# Fitting a minibinder to an SprT-like protease

The target, an SprT-like protease: MNLIRAERLARSLMWEYGLIPNGWDFAWNRQVGVFGLCHYERYTIYLSKVLTPQLTVAQTENIIRHEIAHALVGPSHGHDEVWRHQARLIGCTGNTTEAYKAVVKPKWQAKCPVGNHLVGRPRHRRVLKNSPVCSKHRRPVTWASLIGE

The starting binder, 71 residues long: MKFTKKQIELIFALYELKKAAARLAKLYFAGKMTDENEKELKSVAKQQRSVMRKLKREGLLETALYIIAQQ

Co-folded model of the target and the binder:
């Protein structure tokens, strides 16, 4: 999806669900390997600048609605029954992982930023929402795509 | 529960900011936002985030949001 149009869509949906009037903002994620993020401390919904161009309009909208559902229910819920109920109410319709199998091949490399050692090579992008940390150095991993070599 | 003077001021400030945001939301959905309204919205949003952060430090953010929602 075009980045300018994706930002307009995100802001339009954030207006519709009352986030903009409540201090929420939209920004692009500049780090590699994150589809979408709801940052509760910053009151900001992020989309990936790298991945959004590779997604359809429907996939991008579903990610935006997914993150809006997190913002509406608050930080205590993850993907529990409260979150799932809110997601249905706002039309988050898909498992984001299935929507991405045909577009983004799940070959990622996660490395520790301190020791540059391999933490994992996950097949699936939903791992990025869990923000894994290196068990040895307790630092968030850095992600690299193995597809675009 | 009894609030300090500072805590009352933070809750009142948040309430006034949310009233301003509600007025701006009406303008947005009516298609009547001016450039001055957009500047005001950015300022209101920034001030809301600042007040909410201070209320969270006081352990009062959820309480304040509940009180405001009852208005």
């Amino acid at each position: 999806m075009n980045l300018i149009r994706a930002e307009r869509l995100a802001r339009s949906l954030m207006w519709e669900y009352g986030l903009i009037p409540n201090g929420w903002d939209f920004a692009w994620n500049r780090q590699v390997g994150v589809f979408g993020l709801c940052h509760y401390e910053r009151y900001t919904i992020y989309l990936s600048k790298v991945l959004t161009p590779q997604l359809t309009v429907a996939q991008t909208e579903n990610i935006i609605r997914h993150e809006i559902a997190h913002a509406l229910v608050g930080p205590s819920h993850g993907h529990d029954e409260v979150w799932r109920h809110q997601a249905r109410l706002i039309g988050c319709t898909g498992n984001t992982t299935e929507a991405y199998k045909a577009v983004v091949k799940p070959k990622w490399q996660a490395k520790c930023p301190v020791g540059n050692h391999l933490v994992g090579r996950p097949r699936h992008r939903r791992v990025l929402k869990n923000s894994p940390v290196c068990s040895k150095h307790r630092r968030p991993v850095t992600w690299a795509s193995l597809i675009g070599e | 529960m009894k609030f300090t003077k500072k805590q009352i001021e933070l809750i009142f400030a948040l309430y006034e900011l949310k009233k301003a945001a509600a007025r701006l939301a009406k303008l947005y959905f009516a298609g009547k936002m001016t450039d001055e309204n957009e500047k005001e919205l950015k300022s209101v949003a920034k001030q809301q985030r600042s007040v909410m952060r201070k209320l969270k430090r006081e352990g009062l953010l959820e309480t304040a949001l509940y009180i405001i929602a009852q208005q």

The site on the target runs from Trp15, in a helix, through a loop spanning Ile20 to Trp24, to Tyr43, in a strand. The binder faces it with two helices. Helix 1 supplies Lys18, Ala21, Tyr28 and Phe29, while helix 2 supplies Leu41, Gln48, Arg49 and Met52. All structures and effects on binding here are computed predictions, not laboratory measurements.

## Helix 2 along the site

Problem: Binder Lys56 grazes target Glu41. Will Lys56Thr strengthen predicted binding?

Solution: Yes, greatly, and this variant becomes the current lead. Thr56 brushes target Tyr43, and binder Ala25 now rests on target Pro21. Removing a long, charged side chain may let the helices settle better, since threonine's own contact seems too light to explain the gain.

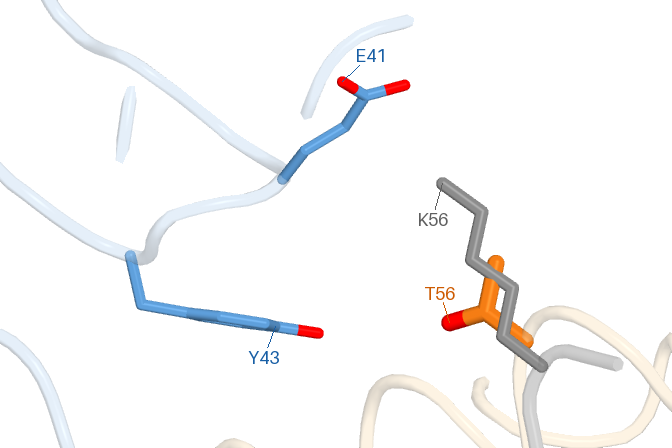
Lys56Thr near target Glu41 and Tyr43, with the old side chain gray, the new one orange and target residues blue. These views use one predicted model apiece and draw its polar contacts as dashes; a bond that most other predictions lack is treated as absent in the text.

Problem: Binder Arg49 hydrogen-bonds to the backbone of target Gly23 and, like binder Met52, lies against target Tyr43. Is Arg49Thr with Met52Lys a predicted upgrade?

Solution: No, it's a large downgrade, with no reliable placement on the target. Threonine probably cannot reach the loop, while lysine puts a charge into a nonpolar contact. Either could be responsible.

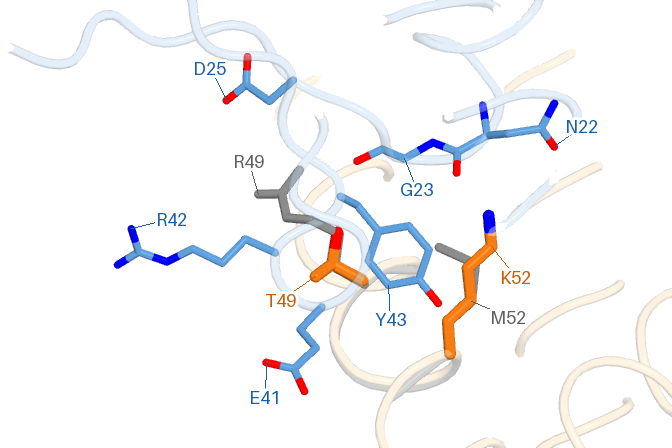
Arg49Thr and Met52Lys, overlaid on the lead's pose, near target Gly23 and Tyr43.

Problem: Binder Ala45 skims target Gly23, while binder Gln48 hydrogen-bonds to the backbone of target Pro21 and lies along Asn22 and Gly23. Does Ala45Val with Gln48Ser leave predicted affinity intact?

Solution: No, it drops sharply, and the binder's position becomes uncertain. Serine is likely too short for glutamine's bond, and branched valine may suit the helix poorly.

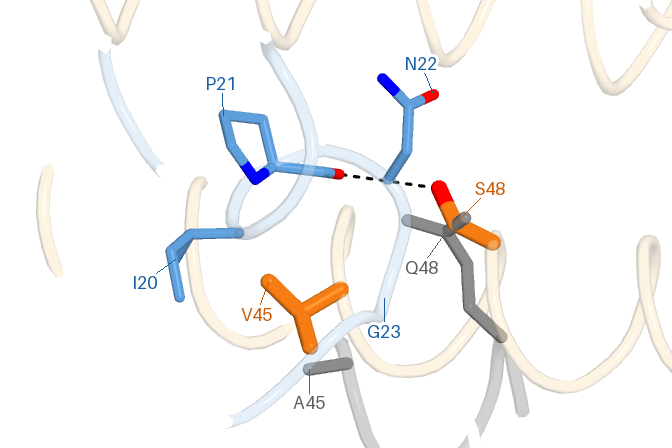
Ala45Val and Gln48Ser beside the target loop from Ile20 to Gly23.

Problem: Binder Leu41 nestles against target Trp15 and Ile20, one turn from Ala45 and its light contact with target Gly23. Will Leu41Met with Ala45Tyr make the modelled binder engage more strongly?

Solution: No, far less strongly. No convincing complex forms, perhaps because tyrosine's rigid ring crowds the loop or flexible methionine fills leucine's place badly.

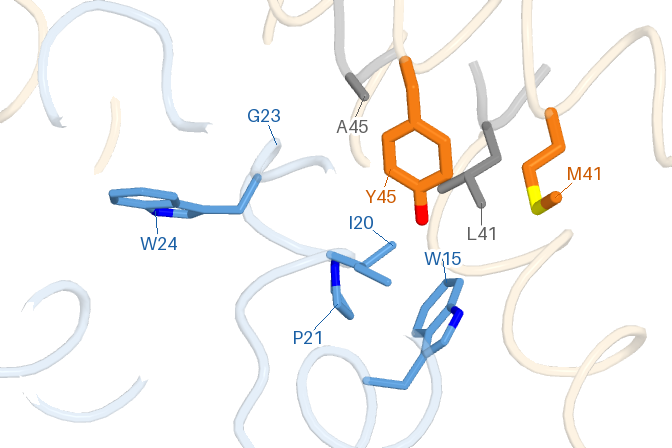
Leu41Met and Ala45Tyr near target Trp15, Ile20 and Gly23.

## Target Pro21 and the flanking aromatic rings

Problem: Binder Ala21 rests on target Pro21, and binder Arg53, in helix 2, just reaches target Glu41 and Tyr43. Is Ala21Gly with Arg53Tyr a predicted upgrade?

Solution: Yes, it's an upgrade, and both mutations join the current lead. Gly21 only grazes target Pro21, Tyr53 makes no lasting contact, and binder Ala45 now presses on target Gly23. The binder may sit closer to the loop, but neither mutation can be credited alone.

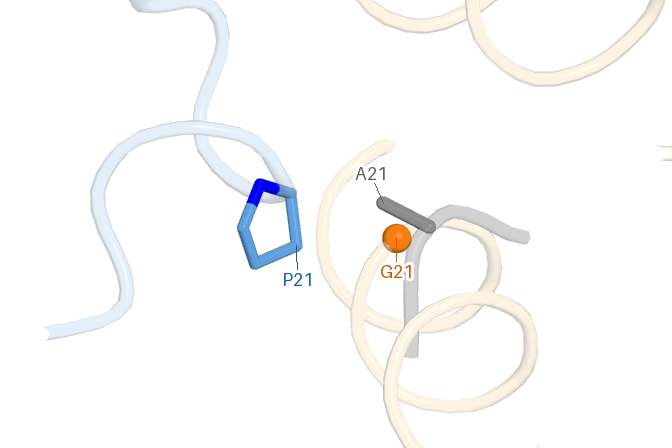
Ala21Gly beside target Pro21.

Problem: Binder Tyr28 and Leu41 both lean on target Trp15, and the leucine also meets target Ile20. Does Tyr28Trp with Leu41Arg preserve computed affinity?

Solution: No, it falls steeply, leaving no dependable arrangement. Burying arginine's charge against nonpolar residues is probably costly, and the larger ring at 28 may also fit badly.

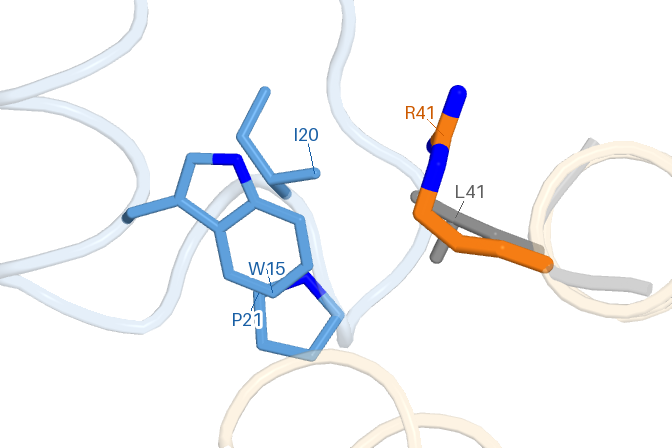
Leu41Arg, overlaid on the lead's pose, near target Trp15, Ile20 and Pro21.

Problem: Binder Phe29 sits against target Trp15, and binder Met52 against target Tyr43. Will Phe29Tyr with Met52Trp tighten predicted binding?

Solution: No, it becomes much weaker, and the binder cannot be placed with confidence. The added hydroxyl or tryptophan's bulk may disturb the packing against these target rings.

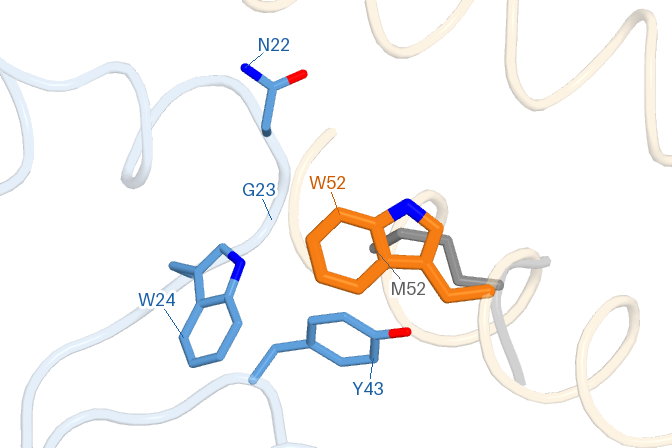
Met52Trp, overlaid on the lead's pose, near target Gly23 and Tyr43.

## The loop backbone and neighbouring Trp15

Problem: Binder Phe12, in helix 1, has no regular target contact, while binder Ala45 presses on target Gly23. Is Phe12Ile with Ala45Gln a computed upgrade?

Solution: Yes, it's an upgrade, and the current lead takes both mutations. Gln45 keeps the Gly23 contact and hydrogen-bonds to the backbone of target Ile20 and Trp24. Binder Ala25 also gains target Trp15, and binder Gln48 adds a backbone bond to target Gly23.

Loops often expose backbone groups, and glutamine's amide can both donate and accept hydrogen bonds. Since Ile12 stays out of the interface, Gln45 is the likelier cause, though it is not tested alone.

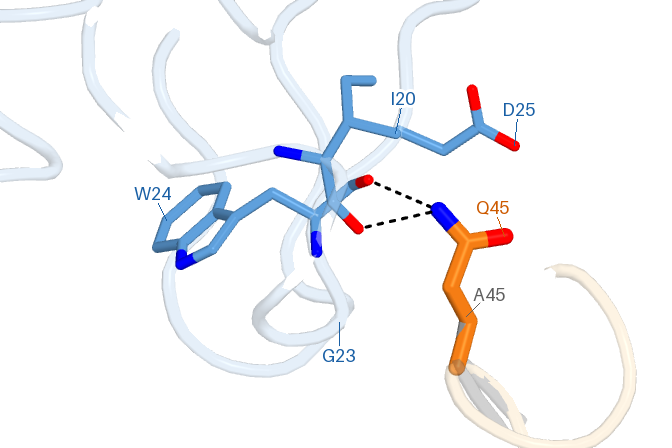
Ala45Gln beside target Ile20, Gly23 and Trp24.

Problem: Binder Gln45 now bridges the target loop's backbone, while binder Met52 covers target Tyr43. Does Gln45Arg with Met52Lys leave predicted affinity intact?

Solution: No, it drops heavily, and no clear binding mode remains. Arginine's side chain cannot accept a hydrogen bond as glutamine's can, and lysine may be too polar to replace methionine.

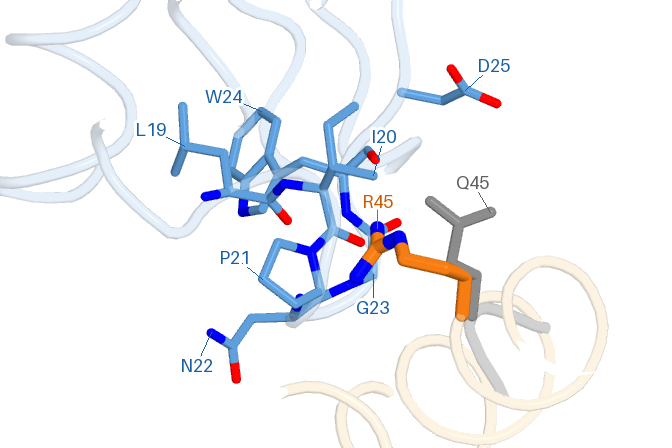
Gln45Arg, overlaid on the lead's pose, along target Leu19 to Asp25.

Problem: Binder Tyr28 lays its ring against target Trp15. Will Tyr28Val let the modelled binder engage more strongly?

Solution: No, less strongly. Val28 makes no consistent contact, and packing is lost between binder Leu41 and target Trp15 and between binder Arg49 and target Gly23. Binder Phe29 picks up target Arg11, Ser12 and Ile20. Valine seems too short to reach the tryptophan, letting the interface shift.

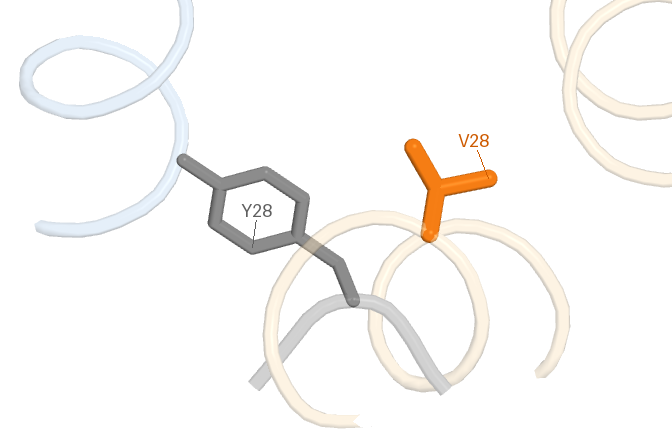
Tyr28Val, with the old binder overlaid on the new pose and no target residue close enough to draw.

Problem: Binder Tyr28 contacts target Trp15, and binder Gln45 bonds to target Ile20 and Trp24. Is Tyr28Asp with Gln45Trp a predicted upgrade?

Solution: No, it's a severe downgrade, without a trustworthy complex. Aspartate offers a charge in place of a ring, and tryptophan probably cannot reproduce the amide's bonds.

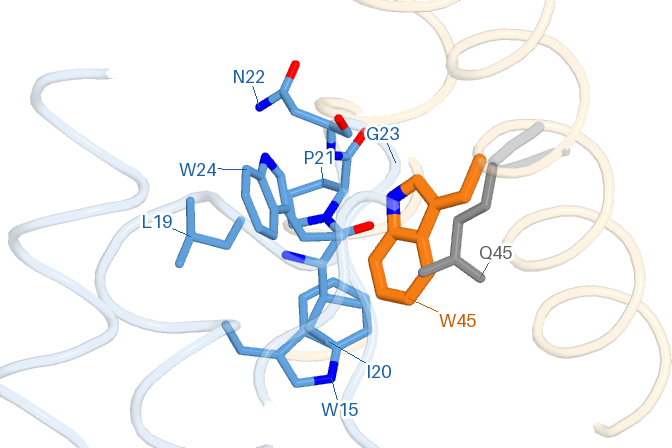
Gln45Trp, overlaid on the lead's pose, near target Trp15, Ile20 and Trp24.

Problem: Binder Lys18 hydrogen-bonds to target Asn22, and binder Gln48 to the backbone of target Pro21 and Gly23. Does computed affinity hold with Lys18Leu and Gln48His?

Solution: No, it plunges, and the binder's placement is unresolved. Leucine's side chain cannot hydrogen-bond, and histidine's ring may hold its polar atoms at unsuitable angles.

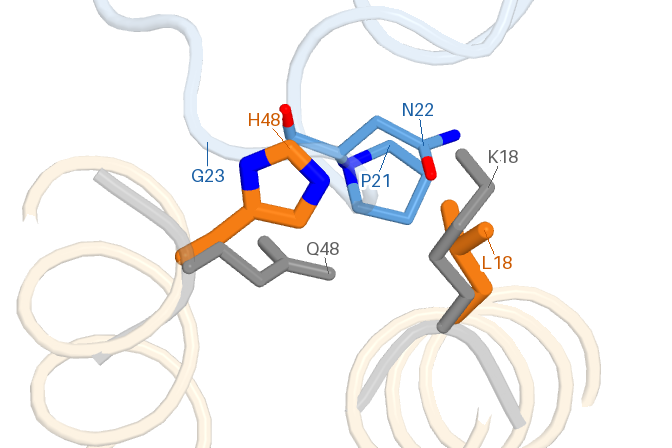
Lys18Leu and Gln48His, overlaid on the lead's pose, near target Pro21, Asn22 and Gly23.

## Helix 2 and its neighbours on helix 1

Problem: Binder Asn37 and Glu38, early in helix 2, make no sustained target contact. Will Asn37Asp with Glu38Lys strengthen predicted binding?

Solution: No, it stays about as strong, so the current lead is retained. Binder Met33 gains a contact with target Trp15, but neither new side chain engages the target, which probably explains why their charges matter little.

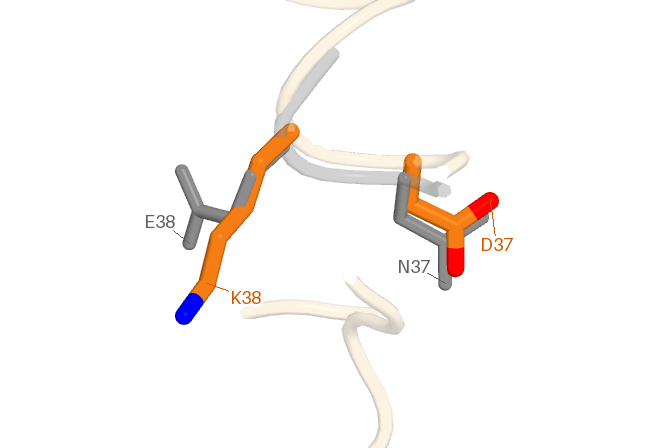
Asn37Asp and Glu38Lys, with no target residue near enough to show.

Problem: Binder Gln45 lies over target Gly23 while bonding to the backbone on either side. Is Gln45Leu alone a predicted upgrade?

Solution: No, it's a major downgrade, with no credible bound structure. Leucine is roughly glutamine's size but nonpolar, so this single mutation suggests that the amide's hydrogen bonds matter more than filling the space.

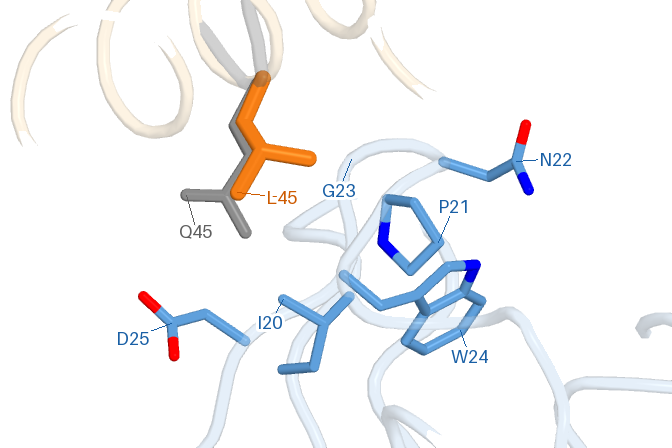
Gln45Leu, overlaid on the lead's pose, near target Ile20, Gly23 and Trp24.

Problem: Binder Leu41 touches target Trp15 and Ile20, and binder Gln48 bonds to target Pro21 and Gly23. Does Leu41Tyr with Gln48His leave modelled affinity intact?

Solution: No, it drops sharply, and the complex is poorly defined. Tyrosine may overfill leucine's space. Both trials containing His48 fare badly, though neither isolates it.

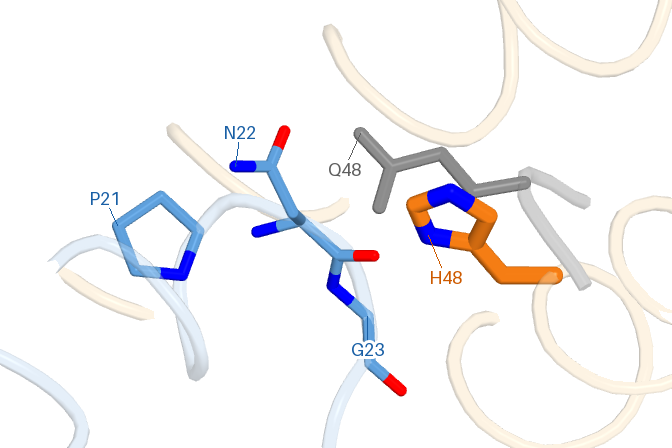
Gln48His beside target Pro21, Asn22 and Gly23.

Problem: Binder Arg49 links the backbone of target Gly23 with target Tyr43. Will Arg49Asn make predicted binding stronger?

Solution: No, far weaker, with no reliable fit. Asparagine is polar but, like the threonine tried earlier, short and uncharged. Arginine's reach, and perhaps its charge, appears important here.

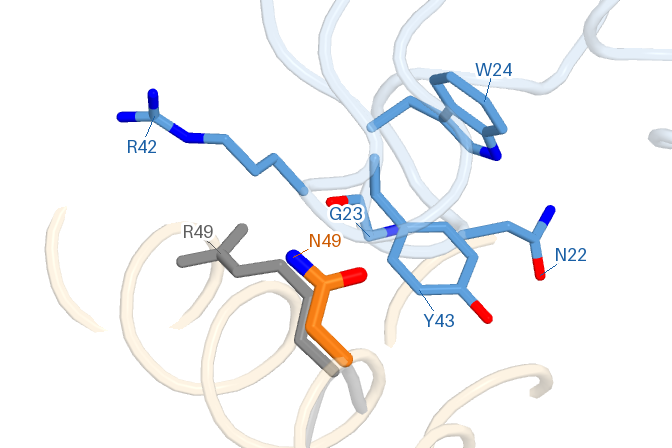
Arg49Asn, overlaid on the lead's pose, near target Gly23 and Tyr43.

Problem: Binder Tyr28 leans on target Trp15, while binder Gln45 holds the target loop's backbone. Is Tyr28Trp with Gln45His a computed upgrade?

Solution: No, it's a large downgrade, and the binder finds no definite position. Position 28 stays aromatic and 45 stays polar, so exact shape probably matters at one or both.

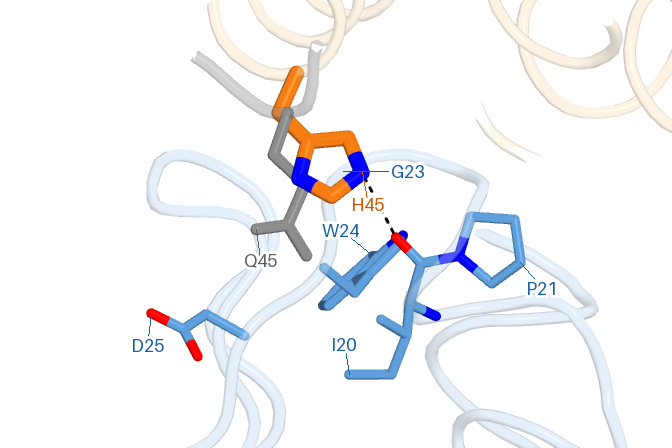
Gln45His near target Ile20, Gly23 and Trp24.

Problem: Take the same binder pair, Tyr28 on target Trp15 and Gln45 on the target loop. Does Tyr28Ile with Gln45Asn preserve predicted affinity?

Solution: No, it falls a long way, leaving the bound arrangement in doubt. Asparagine keeps the amide but is one carbon shorter and may not reach the backbone. Losing the ring at 28 could contribute too.

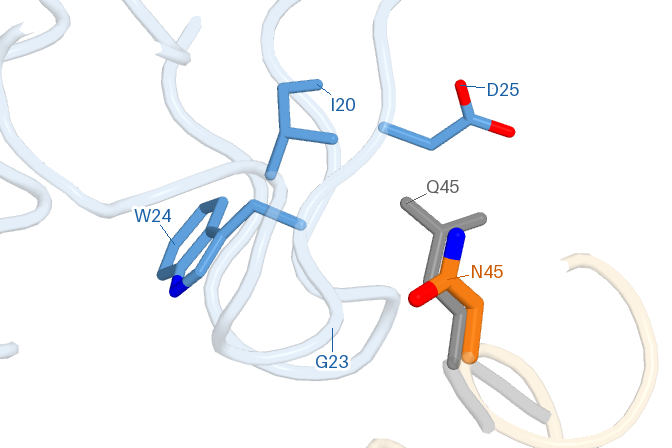
Gln45Asn near target Ile20, Gly23 and Trp24.

Problem: Binder Phe29 and Met52 meet target Trp15 and Tyr43, respectively. Will Phe29Met with Met52Gly let the modelled binder engage more strongly?

Solution: No, much less strongly. Met29 has no stable contact, Gly52 scarcely reaches target Tyr43, and binder Gln48 loses its bond to target Gly23. Thinner packing at both ends of the site may loosen the middle.

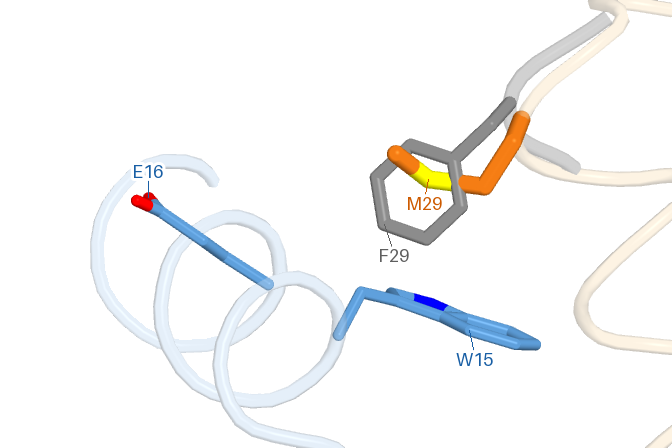
Phe29Met near target Trp15 and Glu16.

## The whole interface

The best design carries Phe12Ile, Ala21Gly, Ala45Gln, Arg53Tyr and Lys56Thr. It is predicted to bind far better than the start, and its interface is modelled with confidence.

Its sequence: MKFTKKQIELIIALYELKKAGARLAKLYFAGKMTDENEKELKSVQKQQRSVMYKLTREGLLETALYIIAQQ

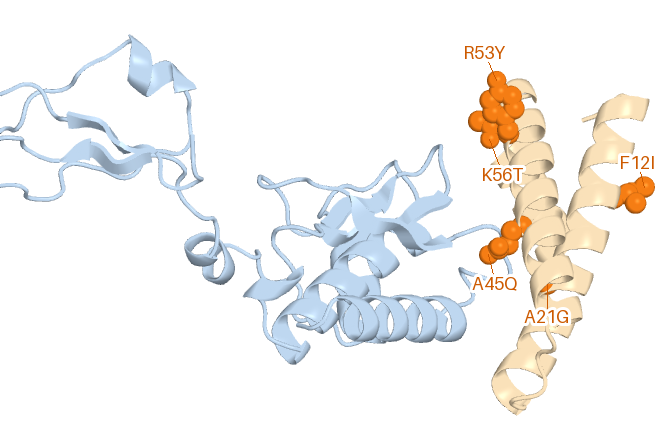
The final complex, with the target pale blue, the binder pale orange and side chains that differ from the start as orange spheres.

The predictions favor long polar side chains that hydrogen-bond to the target loop's backbone: binder Gln45 to target Ile20 and Trp24, Gln48 to target Pro21 and Gly23, and Arg49 to target Gly23. Binder Lys18 adds a bond to target Asn22.

On either side, they favor aromatic and nonpolar packing. Binder Ala25, Tyr28, Phe29 and Leu41 gather around target Trp15, while binder Met52 joins Arg49 against target Tyr43. At the rim, threonine is preferred to lysine at binder position 56. Single mutations support the choices at 28, 45, 49 and 56, whereas the rest depend on paired mutations or modelled contacts.

The predictions argue against shortening binder Arg49, replacing the amide of Gln45 or removing the ring of Tyr28. More tentatively, they discourage replacing Gln48 and placing charges or large rings at binder positions 41 and 52.